User: The target is an antibiotic biosynthesis monooxygenase from Flavobacteriia, and the binder is a nanobody.

Target sequence: MITRIVKLYFHPDKVQDFLDCFEDVKHKVNQFEGCRGMKLMRSETEVGLFFTYSQWDSESALENYRNSDTFKGLWSKIKPFFKEKSGAWTVADYYNGFNS

Starting nanobody: EVQLVESGGGLVQAGGSLRLSCAASGFTISKYNTYWYRQAPGKEREWVAAIDYKGGIRYADSVKGRFTISRDNSKNTVYLQMNSLKPEDTAVYYCNVDDLREYEFGADYWGQGTQVTVSS

Computed backbone of the complex, before any changes:
Amino acid sequence: MITRIVKLYFHPDKVQDFLDCFEDVKHKVNQFEGCRGMKLMRSETEVGLFFTYSQWDSESALENYRNSDTFKGLWSKIKPFFKEKSGAWTVADYYNGFNS
Amino acid sequence: EVQLVESGGGLVQAGGSLRLSCAASGFTISKYNTYWYRQAPGKEREWVAAIDYKGGIRYADSVKGRFTISRDNSKNTVYLQMNSLKPEDTAVYYCNVDDLREYEFGADYWGQGTQVTVSS
């Protein structure tokens, strides 16, 4: 199991357009083969700054998603809305205090 | 070995036309989403047009009806036909492709750009 974190930073006037796109695809992402779930987080202080947090069965499952119509279609729509280049990281828990 | 080369820029009078080319080498451009951006002096880069891997096309409102994006897979090239040019279209135009390599997240590639200057 692997964790994927994506930073998305949109122009303030494009935030609603992004949220509309996200609503259209969020369930397709959650239900994608090998996805264990995804959540969208937004900054409480910086307008336009969002993160997605998702978990995948394997690197291969994540790569299948990234090559899919679901991802490529979403990305082609939202990339024009970015104020700054996105970032993405694949990570694993080093320590998980939520279950201690 | 992966390259995007923009060409076709130049000086043109308002109302004129130019066709920009984005020639790709080292990969198959039709497998990816391709974007045109432009940047005028002292301004932020702005998105102009996109053609996705399925051939879906979108335009910024400022260029709808005047610009046409297209792709020729036999030449591995994306074009931007710019008609009814206005002084406000003056900028360096950049071709951009997302995710050029399947295993590099967040990677994208920009060419050096081609200057378009529209005189009044």

How does this design sit?

Expert: All structures and outcomes here are computed predictions, not measurements. Numbering runs sequentially along each chain, without an antibody scheme.

The nanobody lies mainly against the target's helical stretch from Asp69 to Pro80. Its Tyr53 and Lys54 engage target Asp69, Asn33 hydrogen-bonds to the backbone of target Lys72, and Arg58 bonds to target Ser76. Binder Tyr35 and Trp47 rest on target Pro80, while binder Asn96, Asp98 and Asp108 surround target Lys79.

User: What does the first step, Y32R in CDR1, do?

Expert: It ranks higher and becomes the running best. Neither side chain touches the target steadily, so the effect may be indirect. Elsewhere, binder Leu100 settles against target Lys72, and binder Gly106 loses its backbone hydrogen bond to target Lys85.

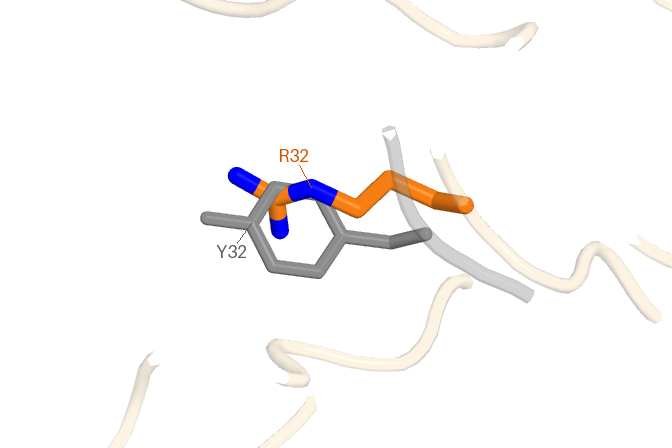
Y32R is shown with the old side chain gray and the new one orange; target residues, blue in close-ups, are too distant to appear. In every panel, a dashed line is a polar contact in that particular model; the description keeps to bonds found in a majority of the models.

User: And R58Y/E102D, in CDR2 and CDR3?

Expert: The modelled interaction gets much weaker, so both are dropped. Tyr58 lies against target Lys77 as the arginine does, and position 102 only grazes target Arg66 either way. These contacts don't explain the loss, and neither mutation can be blamed alone.

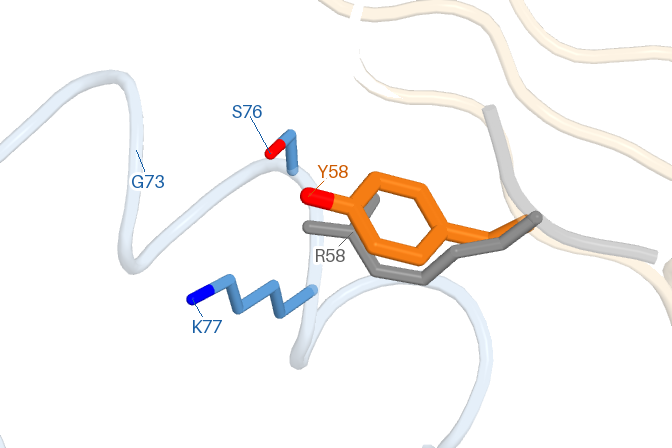
R58Y is shown beside target Gly73, Ser76 and Lys77.

User: What about Y35E in CDR1?

Expert: It ranks far lower, and Tyr35 stays. The tyrosine covers target Ser76, Lys79 and Pro80, whereas the glutamate variant cannot be placed reliably. Losing the ring's broad surface is a plausible cause.

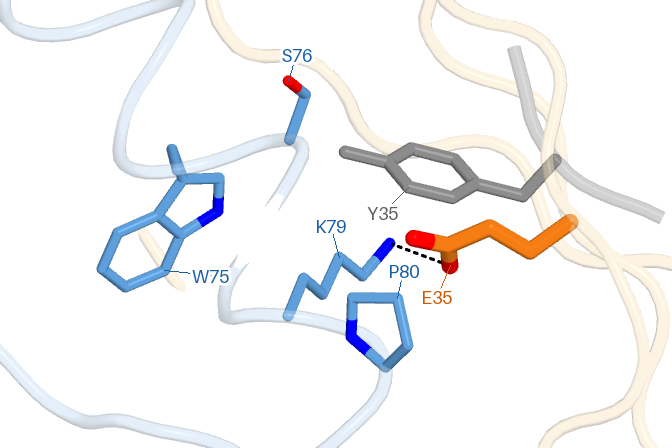
Y35E appears with target Trp75, Ser76, Lys79 and Pro80.

User: How does Y53F in CDR2 fare?

Expert: The modelled interaction gets stronger, and Phe53 joins the running best. The hydrogen bond to target Asp69 goes with the hydroxyl, but the ring still leans on target Asp69 and Lys72. Perhaps that bond doesn't repay the cost of taking the hydroxyl away from water.

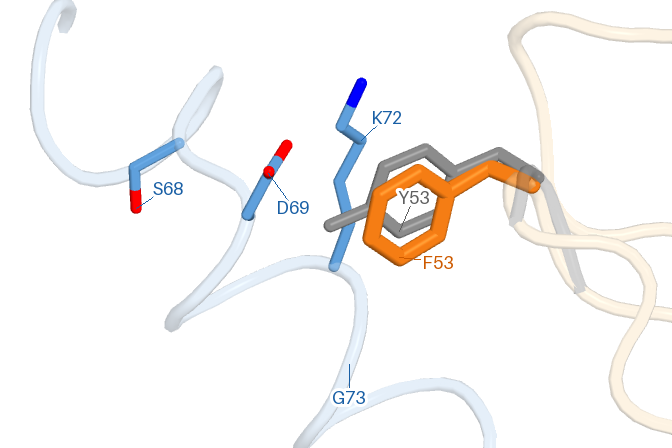
Y53F is shown among target Ser68, Asp69, Lys72 and Gly73.

User: And F53L at the same position?

Expert: That ranks far lower, so Phe53 remains. Leucine keeps the contact with target Lys72 but loses Asp69, suggesting that a flat ring spans the pair better. Binder Phe105 gains contact with target Val6 and Phe71, without rescuing the design.

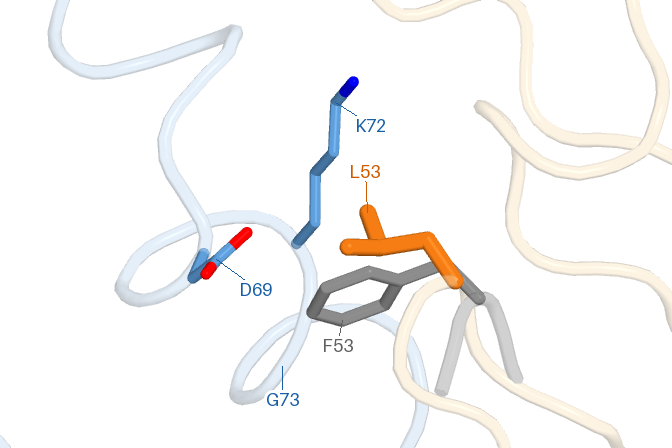
F53L appears beside target Asp69, Lys72 and Gly73.

User: What happens with D99Q in CDR3?

Expert: The ranking is essentially unchanged, and so the running best stands. Both residues merely brush target Arg66, and this charge seems to matter little.

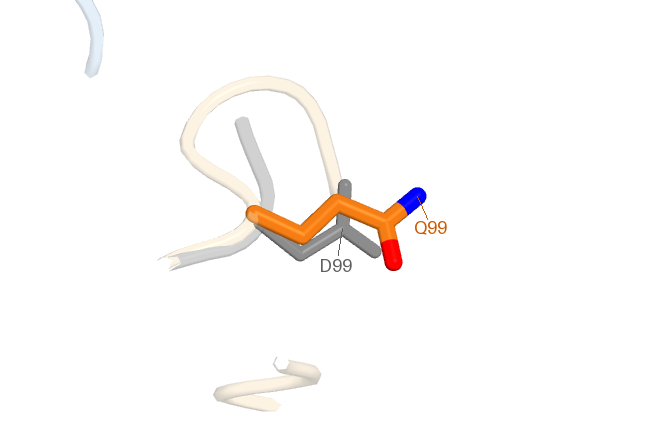
D99Q is shown with no target residue near enough to draw.

User: What about L100F/Y103K, both in CDR3?

Expert: The pair ranks higher and is carried forward. Where Leu100 meets only target Lys72, Phe100 also reaches Phe71 and Trp75. Lys103 skims target Arg66, replacing a tyrosine with no steady contact. Binder Glu104 also gains a salt bridge to target Lys85, and binder Phe105 meets target Val6 and Trp75. Better aromatic packing is a reasonable explanation, though neither mutation is tested alone.

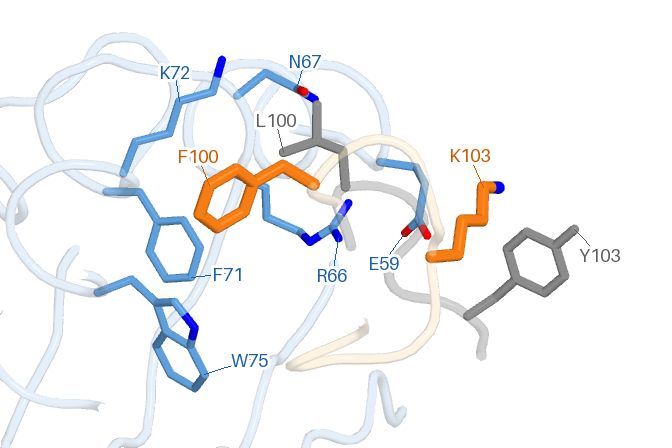
L100F/Y103K is shown with target Glu59, Arg66, Asn67, Phe71, Lys72 and Trp75.

User: Back in CDR1, what does Y35D do?

Expert: It makes the modelled interaction much weaker and is discarded. Of the tyrosine's three target partners, the short aspartate only just reaches Pro80, and binder Glu104 loses its salt bridge. A negative charge apparently cannot replace the ring, even near target Lys79.

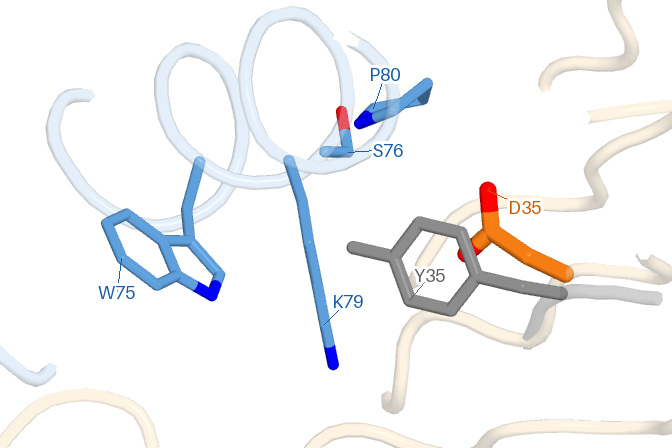
Y35D appears with target Trp75, Ser76, Lys79 and Pro80.

User: And F53W in CDR2?

Expert: Tryptophan ranks lower, leaving Phe53 in place. It covers the same target Asp69 and Lys72, and binder Asp98 gains a hydrogen bond to target Trp75. The contacts don't account for the decline, although the larger ring may fit less comfortably.

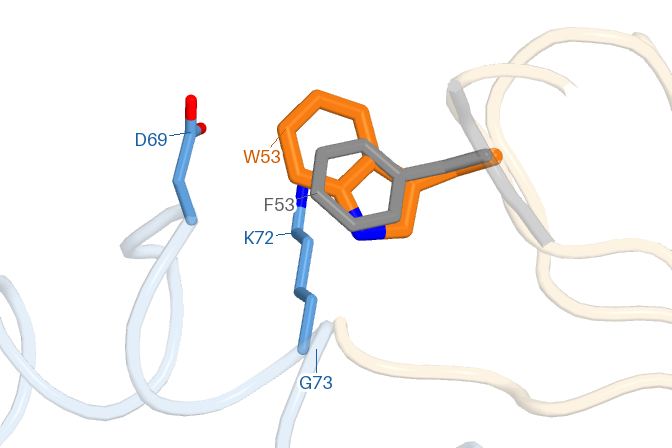
F53W is shown beside target Asp69, Lys72 and Gly73.

User: How does E104V in CDR3 compare?

Expert: It comes out about level and is not adopted. Valine gives up the salt bridge to target Lys85 and hardly touches target Arg66, so that bridge looks dispensable.

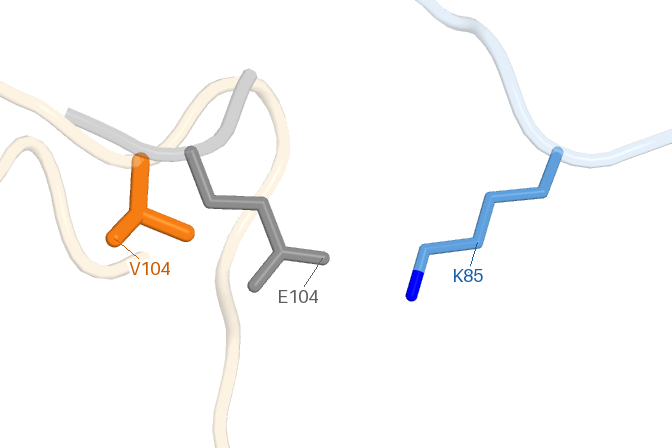
E104V appears with target Lys85.

User: What about D98Y in the same loop?

Expert: The modelled interaction weakens sharply, so Asp98 stays. Its salt bridge to target Lys79 gives way to a ring lying on target Trp75 and Lys79. Binder Tyr35, Tyr37 and Asp52 gain contacts, but Tyr35 leaves target Ser76, binder Glu104 leaves target Lys85, and binder Phe105 leaves target Gly87. Pairing the charge of Lys79 probably matters more than the added packing.

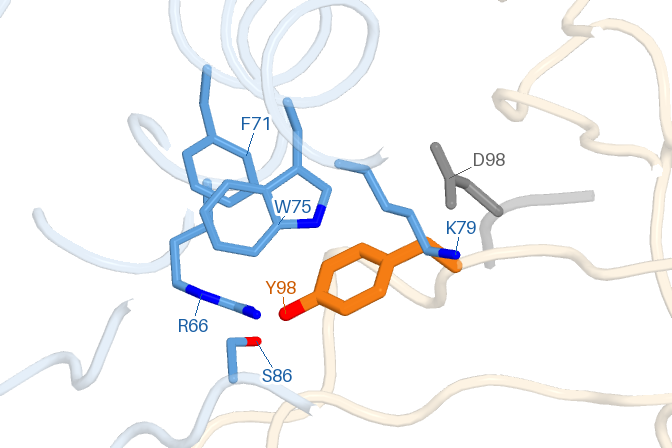
D98Y is shown among target Arg66, Phe71, Trp75, Lys79 and Ser86.

User: And F105W, also in CDR3?

Expert: The rank scarcely moves, and Phe105 is retained. It already lies across target Val6, Phe71, Trp75, Ser86, Gly87 and Ala88. Tryptophan adds target Arg66 and a hydrogen bond to Ser86, with no evident benefit.

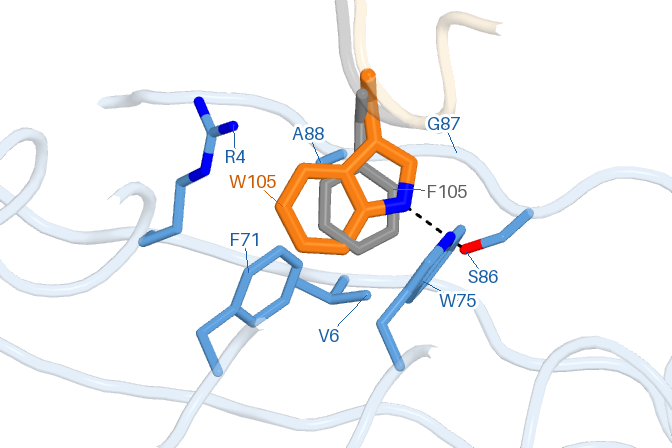
F105W appears with target Arg4, Val6, Phe71, Trp75, Ser86, Gly87 and Ala88.

User: What does K103R do nearby?

Expert: It roughly ties with the running best, which keeps Lys103. Arginine trades a glancing contact with target Arg66 for a salt bridge to target Glu59, while binder Arg58 loses its bond to the backbone of target Ser76. The changes may cancel, or both may be minor.

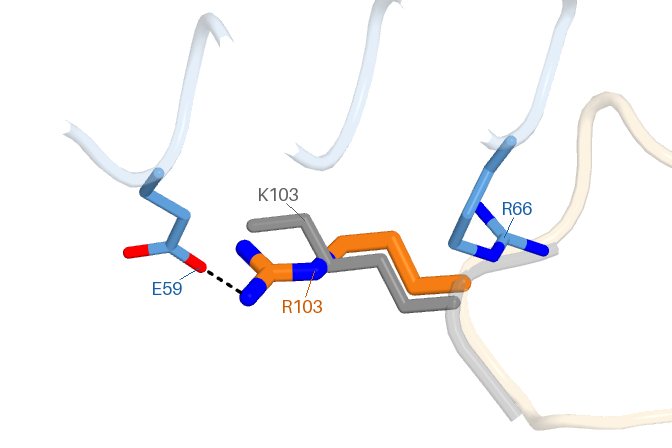
K103R is shown with target Glu59 and Arg66.

User: How about Y35R in CDR1?

Expert: This step ranks far lower and is set aside. Arginine keeps only Lys79 of the tyrosine's target partners, putting two positive charges close together, and binder Asn96 loses its hydrogen bond to that lysine. Repulsion likely compounds the loss of the ring.

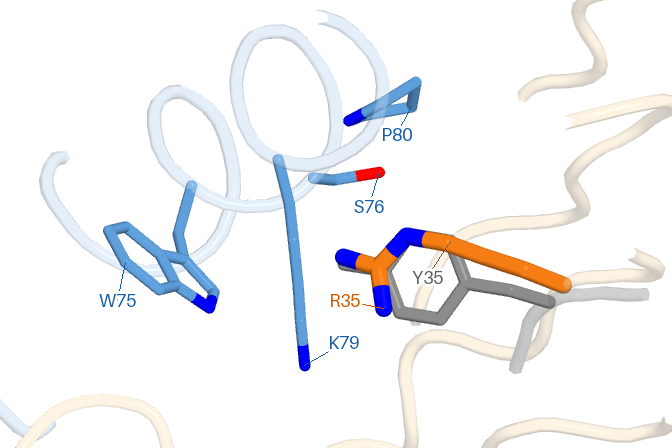
Y35R appears beside target Trp75, Ser76, Lys79 and Pro80.

User: And Y35W?

Expert: The modelled interaction gets weaker, so Tyr35 remains. Tryptophan keeps all three contacts, adds target Trp75 and bonds to the backbone of target Ser76, which leaves the decline unexplained. It costs less than the charged replacements, suggesting that the site prefers an aromatic ring of tyrosine's size.

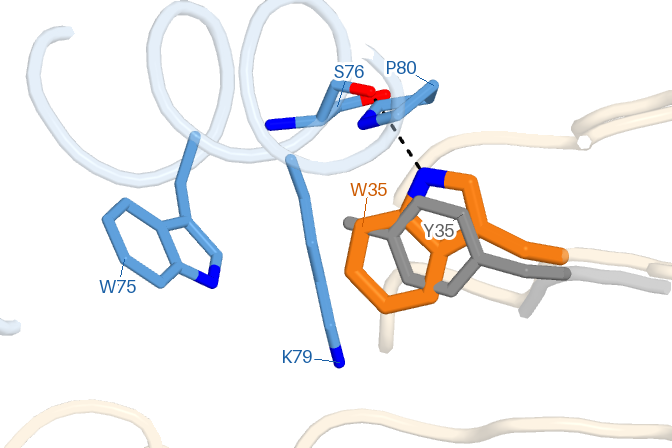
Y35W is shown with target Trp75, Ser76, Lys79 and Pro80.

User: What happens with F105G in CDR3?

Expert: It ranks about the same and is not carried forward. The ring's broad packing shrinks to faint contact with target Arg4, Ser86, Gly87 and Ala88. Binder Glu104 loses its bridge, and binder Arg58 loses its backbone bond to target Ser76 and nears the like-charged target Lys77. Binder Lys103 may compensate, through a backbone hydrogen bond to target Arg4 and a salt bridge to target Glu59. A residue with many contacts need not be essential.

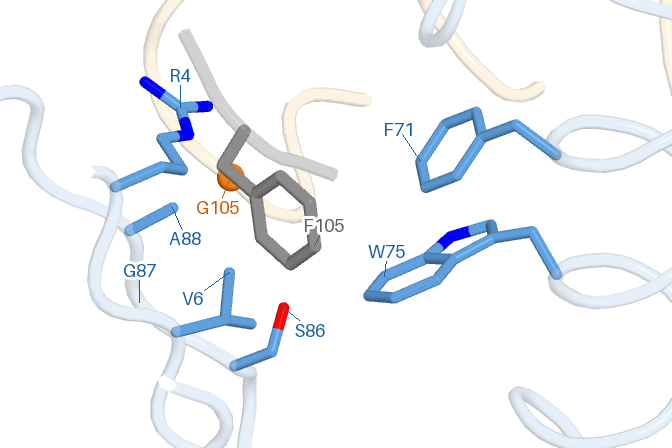
F105G appears with target Arg4, Val6, Phe71, Trp75, Ser86, Gly87 and Ala88.

User: And N96Q, at the base of CDR3?

Expert: It ranks lower, so Asn96 stays. Both amides hydrogen-bond to target Lys79, but the longer one may shift its neighbours. Binder Tyr35, Glu104 and Phe105 lose target Pro80, Lys85 and Val6, respectively. New links from binder Lys103 to target Arg4 and Glu59, and from Glu104 to the backbone of target Thr90, apparently fall short.

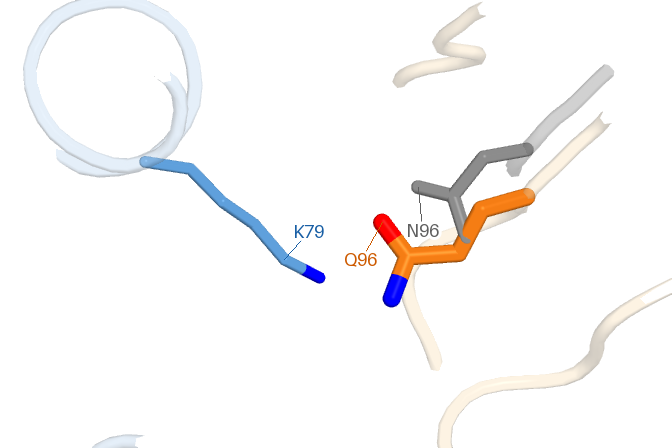
N96Q is shown beside target Lys79.

User: Which design is best overall?

Expert: The one carrying Y32R/Y53F/L100F/Y103K, which ranks far higher than the start and has a confidently predicted interface.

Its sequence: EVQLVESGGGLVQAGGSLRLSCAASGFTISKRNTYWYRQAPGKEREWVAAIDFKGGIRYADSVKGRFTISRDNSKNTVYLQMNSLKPEDTAVYYCNVDDFREKEFGADYWGQGTQVTVSS

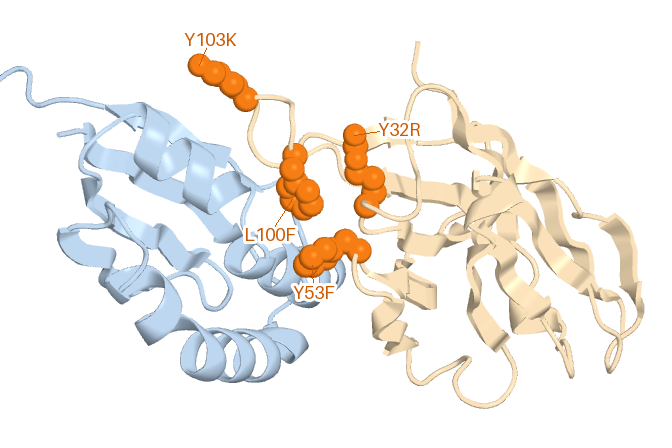
The whole complex shows the target in pale blue and the binder in pale orange, with the mutated side chains as orange spheres.

User: What does this target want from a binder?

Expert: The predictions favor a polar, acidic cluster around target Lys79, made of the short amide of binder Asn96 plus Asp98 and Asp108. They also favor well-sized aromatic rings: binder Tyr35 over target Ser76, Lys79 and Pro80, and binder Phe53 over target Asp69 and Lys72. Binder Phe100, on target Phe71, Lys72 and Trp75, is favored together with Lys103, and binder Arg32 seems to help indirectly. Binder positions 99, 103, 104 and 105 tolerate the single replacements tried.

The predictions argue against a charge at binder position 35, tryptophan at 35 or 53, leucine at 53, a longer amide at 96, tyrosine in place of the acid at 98, and the R58Y/E102D pair.